# Side-chain changes in a minibinder against a VapC family toxin

The starting design is a 65-residue minibinder that sets two helices against its target, a VapC family toxin from a type II toxin-antitoxin system.

Target sequence: MITAIDTNILLDILIPDETYLTSSKKILNEYLSKGQLIICELVYAELATQFSDEQELHDFFSDTGIRMMPSNKEVLYRAGKAWKEYVRNRKVALECSNCGKAIPVTCPECKSAVKFRQHIISDFIIGAHALVYAKLLLTRDRGFYKTYFKDLKLAG

Starting binder sequence: QMTRYENFTIYLFEVFAGLVAKVRAGEGTARTYRNIAWLRRQFRERARTTRSPVVRRLAREALAL

This is the structural model for those sequences.
């Protein structure tokens, strides 16, 4: 079984993130023993920001058996199509990371609706990469991936 | 303060200890034994090469299980 990993699952353990540490350890442990773990080049770059010693980064990948698998043109094309859909359909409100529903937010000073963009092109590359190369994606951002990568199996 | 890799090494130790416990309880599979052998090899390498006292200690403790 080939399983892709979102950056946040690994960061929850590496930092660590006390809110998500226990759940991310449990899910990574379950899939670490089931086969090959992969990441895309953008996840690799994000992880690299967390290591000040390049040797420790290399040891991390060696110890875990996580392989970086570069995105091909099919991945990039799919990511671009999903990004176009996001931009076209974008609600300028906060979206729940679990279910994807819009959460209205207002400024306490002027009561204006707060507009923001939660996702950038890298999120879409991660999703498309997992769809093309893996059986499922480990992530805690289920709402985003359910919305834009409907055929992608998720765990987390 | 611990580095990111030191934090992750604690996690790997927990994984390894859990696999060893499965074998001791008579619950080991061929995959369990293969994963133990692979992780033991990684801990041996880290015990030899790491500059981190935390990582070295965890690796040596794992090898003693």
């Amino acid at each position: 079984m080939i399983t892709a990993i979102d950056t946040n699952i690994l960061l929850d353990i590496l930092i660590p993130d006390e809110t998500y540490l226990t759940s991310s350890k449990k899910i990574l442990n379950e899939y670490l023993s089931k086969g090959q773990l992969i990441i895309c080049e953008l996840v690799y770059a994000e992880l690299a920001t967390q290591f000040s010693d390049e040797q420790e980064l290399h040891d991390f990948f060696s110890d875990t058996g996580i392989r970086m698998m570069p995105s091909n043109k099919e991945v990039l094309y799919r990511a671009g199509k999903a990004w176009k859909e996001y931009v076209r359909n974008r609600k300028v409100a906060l979206e729940c990371s679990n279910c994807g529903k819009a959460i209205p937010v207002t400024c306490p000073e002027c009561k204006s609706a707060v507009k923001f963009r939660q996702h950038i092109i890298s999120d879409f590359i991660i999703g498309a990469h997992a769809l093309v190369y893996a059986k499922l994606l480990l992530t805690r951002d289920r709402g985003f991936y359910k919305t834009y990568f409907k055929d992608l199996k998720l765990a987390g | 303060q611990m580095t990111r890799y030191e934090n992750f090494t604690i996690y790997l130790f927990e994984v390894f200890a859990g696999l060893v416990a499965k074998v001791r309880a008579g619950e080991g599979t061929a995959r369990t034994y293969r994963n133990i052998a692979w992780l033991r090899r990684q801990f041996r390498e880290r015990a030899r090469t790491t500059r981190s006292p935390v990582v070295r200690r965890l690796a040596r403790e794992a090898l003693a299980l």

Helix 1 supplies most of the interface. Its Arg4, Tyr5, Phe8 and Tyr11 cover a hydrophobic patch formed by the target's Ile13, Leu14, Leu28, Phe51 and Phe60, while its Glu14 pairs with target Lys25. From helix 2, Trp38 lies against target Gly65, Gln42 meets target Asp63, and Arg46 forms salt bridges with target Asp59 and Asp63.

All structures here are modeled, and every verdict on binding is a prediction drawn from them, not a measurement. Each round is compared with the parent, the best design up to that point.

## Round 1: Y5F and Y11F

Together, these changes are predicted to be advantageous. Each removes a hydroxyl from an aromatic ring on helix 1. Phe5 gives up the tyrosine's contact and hydrogen bond with target Asp63 but stays against Phe51, Glu56, Asp59 and Phe60. Phe11 remains on target Ile13, Lys25 and Leu28, and rests against Asn29 instead of bonding to its backbone. Binder Thr3 also loses its hydrogen bond to target Glu56.

Hydrogen bonds do not always repay the cost of taking polar groups out of water, which may be the case here. Both changes carry forward, with their separate shares unresolved in this round.

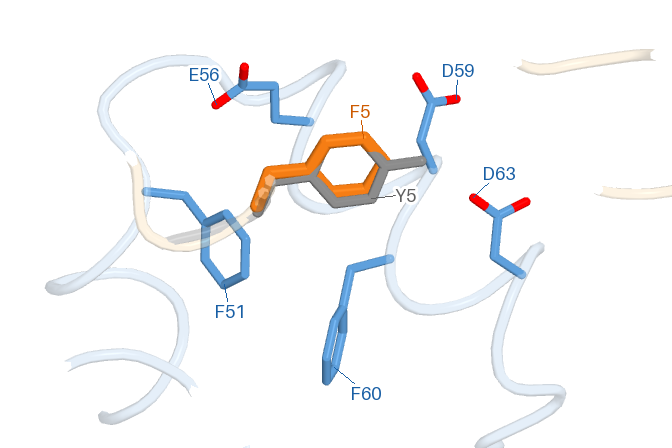
Y5F beside target Phe51, Phe60 and Asp63, with the old side chain in gray, the new one in orange and target residues in blue. Each close-up shows one of several predicted models, with close polar atoms joined by dashes; the text goes by what most predictions agree on, which may be fewer bonds.

## Round 2: R4Y and N7T

The prediction for this pair is severely damaging. In the parent, Arg4 lies along target Leu14, Ile15, Gln50 and Phe51, hydrogen bonding to Gln50 and the Ile15 backbone. Binder Asn7 bonds to the backbone of target Leu14 and Ile15.

The variant cannot be placed reliably, so its contacts are unknown. A rigid tyrosine may fit poorly, or the shorter threonine may fall short of the target backbone.

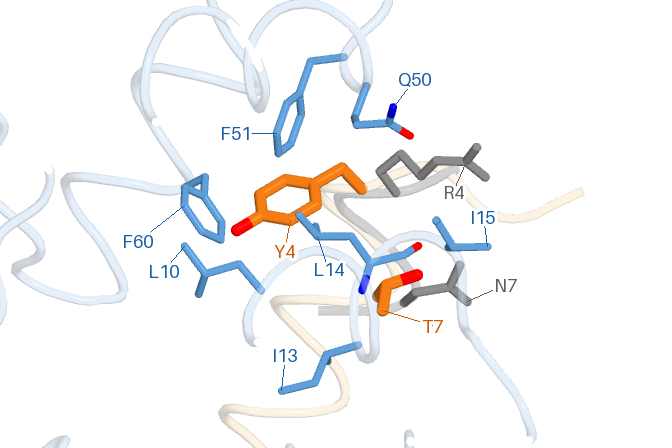
R4Y and N7T laid onto the parent's pose, near target Leu14, Ile15, Gln50 and Phe51.

## Round 3: F5M and F11R

Replacing both rings is predicted to be highly damaging. The parent's Phe5 covers target Phe51 and Phe60, and its Phe11 covers Ile13 and Leu28. No trustworthy arrangement emerges for the variant. Arginine would bring a positive charge to a largely nonpolar site beside target Lys25, a plausible penalty, although the flexible methionine could contribute too.

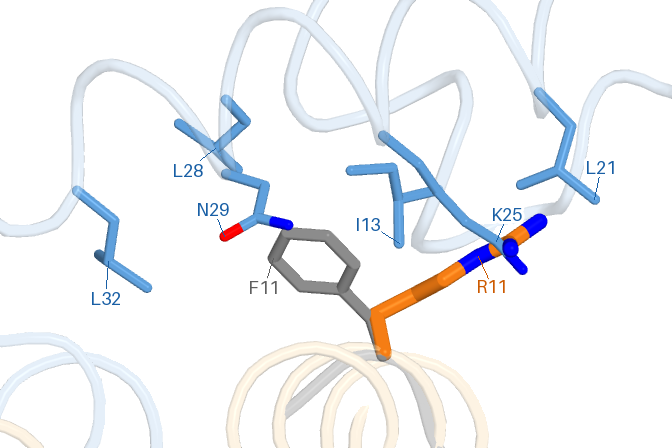
F11R superimposed on the parent's pose, among target Ile13, Lys25, Leu28 and Asn29.

## Round 4: F8Y

This added hydroxyl is predicted to be damaging. Phe8, on helix 1, sits among target Leu10, Ile13, Leu14, Leu28, Phe60 and Thr64. Tyr8 keeps Leu14 and Phe60 but shifts toward Phe51, hydrogen bonding to Asp63 and the backbone of Asp59 and Phe60. Meanwhile, binder Phe5 loses its contacts with target Phe51, Asp59 and Phe60.

The hydroxyl seems to draw the ring toward polar partners at its neighbor's expense.

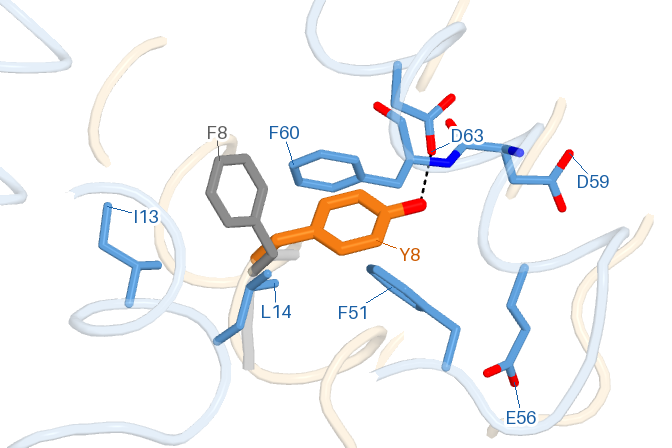
F8Y with target Leu14, Phe51, Asp59, Phe60 and Asp63.

## Round 5: E14W and Q42H

The two changes are predicted to be very damaging. In the parent, Glu14 on helix 1 makes a salt bridge with target Lys25, and Gln42 on helix 2 leans on target Asp63. The variant's position is too uncertain to read contacts from. Trading a charge pair for a bulky indole is a possible cause, but its effect cannot be separated from that of the histidine.

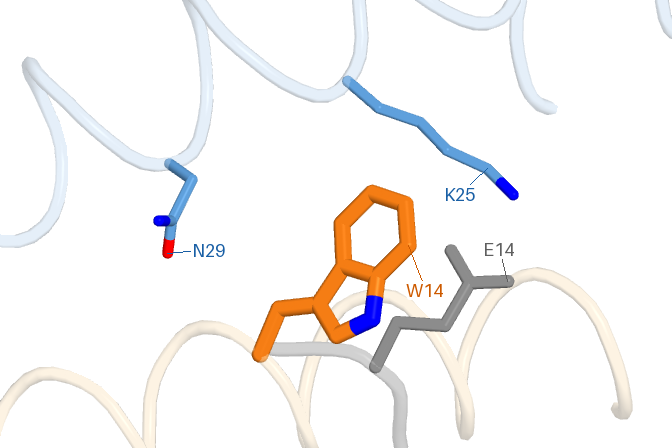
E14W next to target Lys25 and Asn29.

## Round 6: W38F

A smaller ring at this helix 2 position is predicted to be advantageous. Trp38 touches target Asp63, Thr64 and Gly65, where a helix gives way to a loop, and Phe38 keeps only Asp63 and Thr64. No new contact explains the gain, though a phenyl ring may be easier to accommodate there. W38F joins the parent.

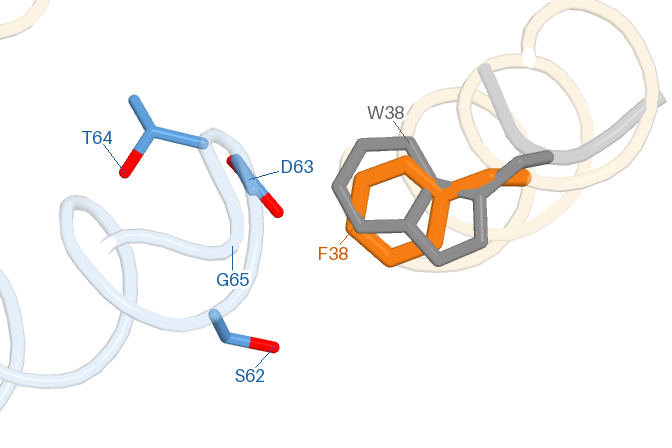
W38F against target Ser62, Asp63, Thr64 and Gly65.

## Round 7: F8A

Cutting this ring back to a methyl group is predicted to be advantageous. Of the hydrophobic cluster that Phe8 reached, Ala8 touches only target Phe60. Binder Arg4 gains contact with target Phe51, while binder Asn7 loses its bond to the Ile15 backbone and binder Phe38 leaves Thr64.

These mostly lost contacts do not account for the result. Alanine favors helices, and its size may let helix 1 settle with less strain than either phenylalanine or tyrosine allows. F8A is carried forward.

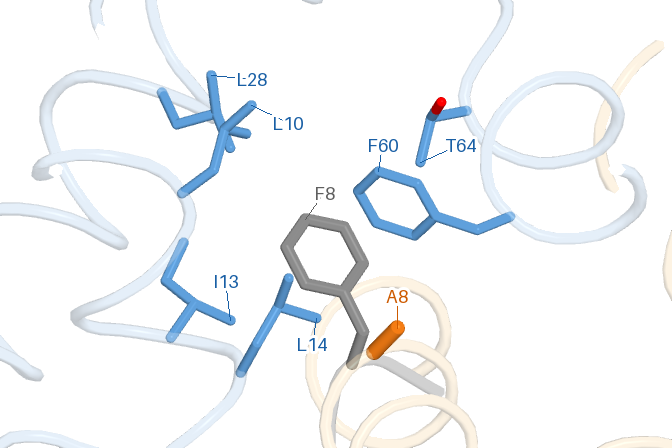
F8A amid target Leu10, Ile13, Leu14, Leu28, Phe60 and Thr64.

## Round 8: F11Y

Restoring tyrosine here is predicted to be damaging. Both rings contact target Ile13, Lys25 and Leu28, but Tyr11 loses Asn29, as does binder Val15. The starting design's hydrogen bond to the Asn29 backbone does not return. This round isolates one of the positions from Round 1 and suggests that the site prefers a ring without a polar tip.

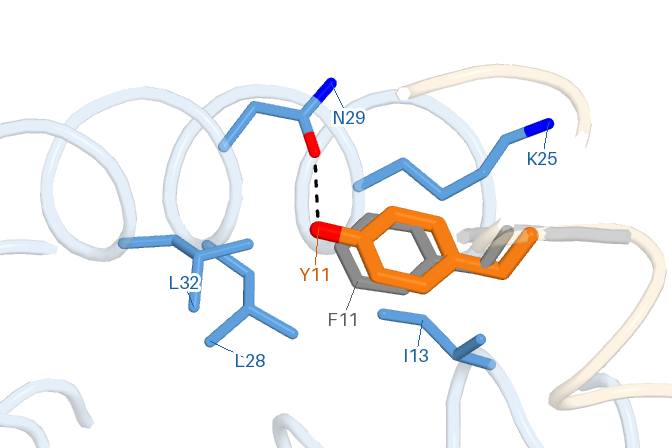
F11Y beside target Ile13, Lys25, Leu28 and Asn29.

## Round 9: N7H

Histidine is predicted to be tolerated, with no clear gain or loss. Asn7 touches target Leu14 and hydrogen bonds to its backbone, whereas His7 lies against Leu14 and Pro16 without that bond. The added packing may offset the missing polar contact. The parent keeps Asn7.

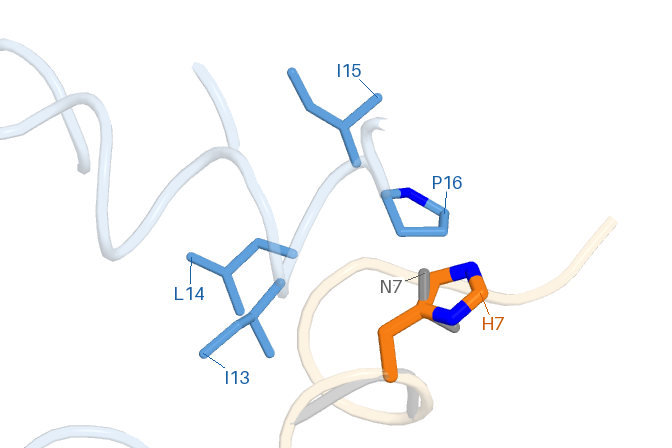
N7H near target Ile13, Leu14, Ile15 and Pro16.

## Round 10: V15M and N35T

This combination comes out as damaging in the prediction. Val15 on helix 1 rests on target Asn29 and Leu32, and Met15 extends that reach to Ser33. On helix 2, Asn35 only grazes target Leu32 and Ser33, and Thr35 has no lasting contact. Binder Arg31 gains a hydrogen bond to the Ser33 backbone.

The contacts offer no clear reason for the decline. Ordering a flexible methionine has a cost, as does putting threonine in a helix, and either could matter.

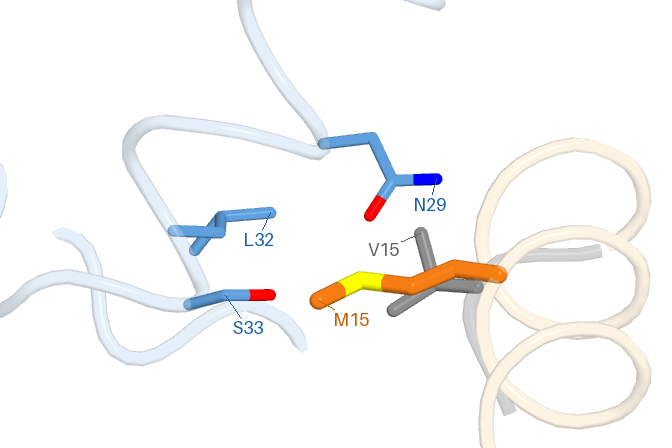
V15M facing target Asn29, Leu32 and Ser33.

## Round 11: R4P and L39H

The pair is predicted to be advantageous. Pro4 retains contact with target Leu14, Gln50 and Phe51 but gives up Ile15 and the arginine's hydrogen bonds. On helix 2, Leu39 brushes target Asp63, and His39 is similarly peripheral, near Leu32 and Asp63. Binder Phe38 regains target Thr64, and binder Gln42 adds a hydrogen bond to the Ser62 backbone.

Proline is often comfortable in a helix's first turn, where it may offer a compact, rigid packing surface. Neither change is tested alone, and both enter the parent.

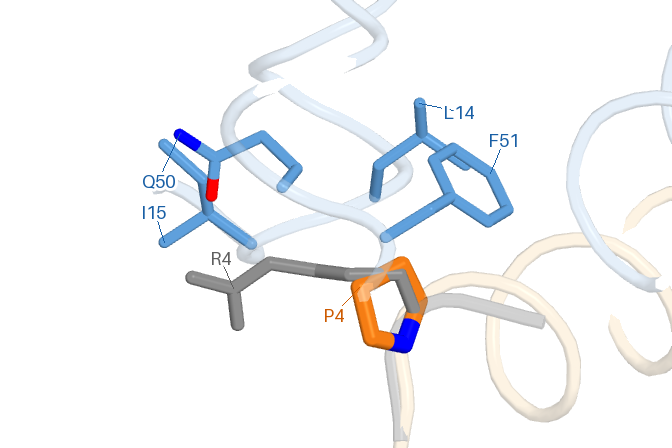
R4P with target Leu14, Ile15, Gln50 and Phe51.

## Round 12: R31A and F38Y

These helix 2 changes are predicted to be tolerated, leaving the design about level. Arg31 touches target Lys34 and bonds to its backbone, while Ala31 makes no sustained contact. Tyr38 exchanges packing against target Asp63 and Thr64 for a hydrogen bond to the Ser62 backbone, a bond that binder Gln42 loses. The effects may be small or may cancel, and the parent stands.

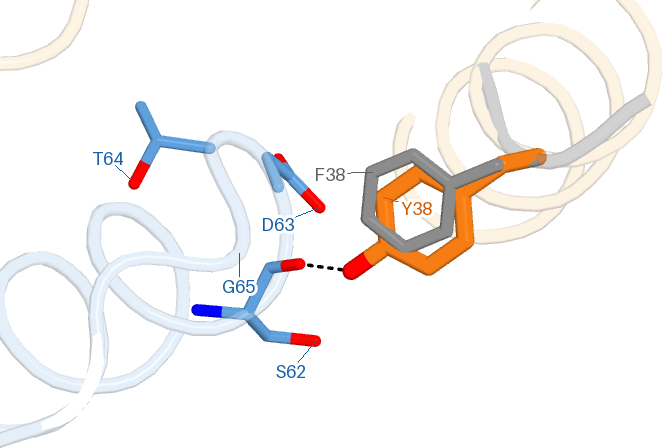
F38Y alongside target Ser62, Asp63, Thr64 and Gly65.

## Round 13: L12S

Serine at this helix 1 position is predicted to be severely damaging. Leu12 lies across target Asp63 and Thr64, while Ser12 reaches only Asp63. The losses spread: binder Phe5 leaves target Phe60, Val15 leaves target Asn29, and Phe38 leaves target Asp63, although binder Phe11 picks up Thr64.

Leucine's nonpolar bulk probably helps seat both helices, a role that a small polar side chain cannot fill.

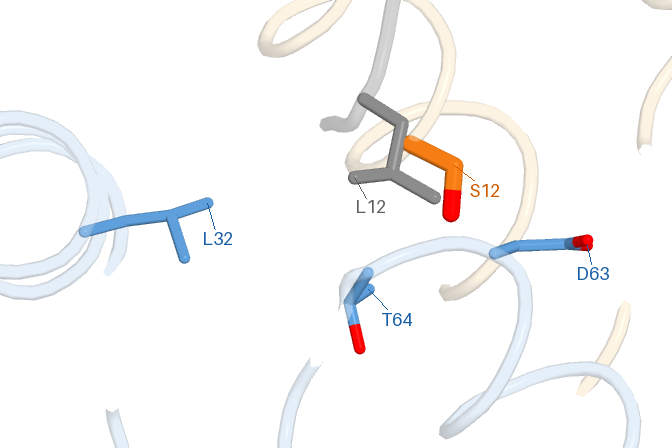
L12S near target Leu32, Asp63 and Thr64.

## Round 14: F38T and Q42R

The predicted effect is neutral, so the pair is tolerated. Thr38 loses the phenylalanine's hold on target Asp63 and Thr64. Like Gln42, Arg42 touches target Asp63 and bonds to the Ser62 backbone, but its bond to Asp63 goes to the backbone instead of the side chain. A positive charge near this acidic stretch may compensate for the lost ring. Neither change is kept.

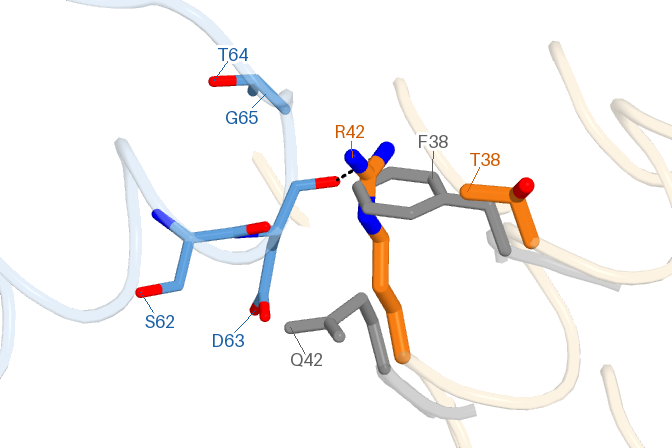
Q42R and F38T beside target Ser62, Asp63, Thr64 and Gly65.

## Round 15: F5L and L12F

Swapping these two helix 1 side chains is predicted to be damaging. Leu5 meets the same target residues as Phe5, namely Glu56, Asp59 and Phe60. Phe12 keeps the leucine's contacts with target Asp63 and Thr64 and adds Phe60. Binder Asn7 gains a bond to the target's Ile15 backbone, and binder Glu14 gains packing against Lys25.

The contacts alone do not explain the outcome. Shape may matter, with leucine covering its site less well or phenylalanine crowding the other.

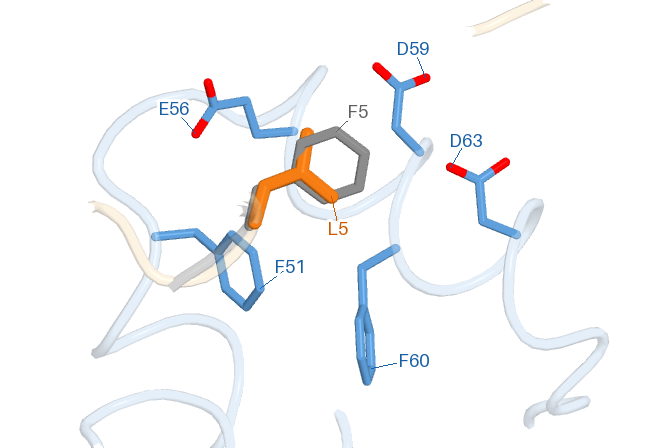
F5L with target Phe51, Glu56, Asp59 and Phe60.

## Round 16: R46H

This helix 2 change is predicted to be damaging. Arg46 forms salt bridges with target Asp59 and Asp63. His46 still touches both but offers only a hydrogen bond to Asp63. Binder Phe38 loses target Thr64 and binder Gln42 loses its bond to Ser62, while binder Arg31 gains one to the Ser33 backbone.

Histidine is shorter and mostly uncharged at neutral pH, so it likely complements the two carboxylates less well. Arg46 stays.

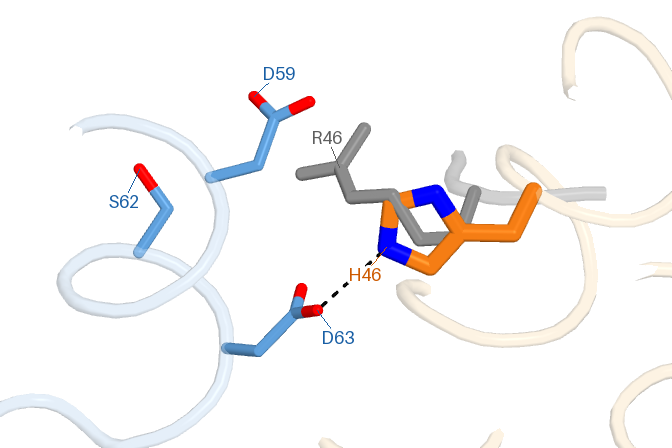
R46H opposite target Asp59, Ser62 and Asp63.

## The final design

The best design is the parent established in Round 11. It carries R4P, Y5F, F8A, Y11F, W38F and L39H, has a confidently modeled interface, and is predicted to be far better than the start.

Final binder sequence: QMTPFENATIFLFEVFAGLVAKVRAGEGTARTYRNIAFHRRQFRERARTTRSPVVRRLAREALAL

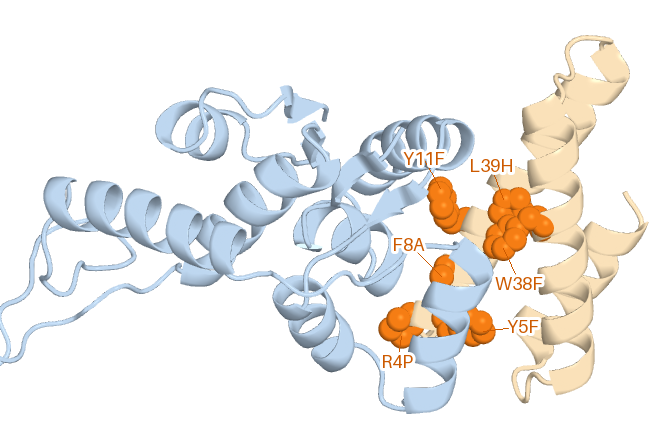
The whole final complex, with the target in pale blue, the binder in pale orange and side chains that differ from the start as orange spheres.

## What this target wants from a binder

On helix 1, the predictions favor a nonpolar face with carefully matched sizes. Phenylalanine suits position 5, against target Phe60, and position 11, against target Ile13 and Leu28. Leucine suits position 12, over target Asp63 and Thr64, and alanine does better at position 8 than either ring tried. Pro4 and Val15 flank this face, though the evidence for each comes from paired changes.

Around it, the favored designs match the target's charges, with Arg46 at target Asp59 and Asp63 and, less directly tested, Glu14 at target Lys25. Position 38 prefers phenylalanine to tryptophan. There is some latitude at position 7 and, in the tolerated pairs, at positions 31, 38 and 42.

The predictions argue against tyrosine at position 8 or 11, a small polar residue at 12, and loss of the charge at 46. They also caution against judging a change by the contacts it adds, since several favored variants give up hydrogen bonds or packing.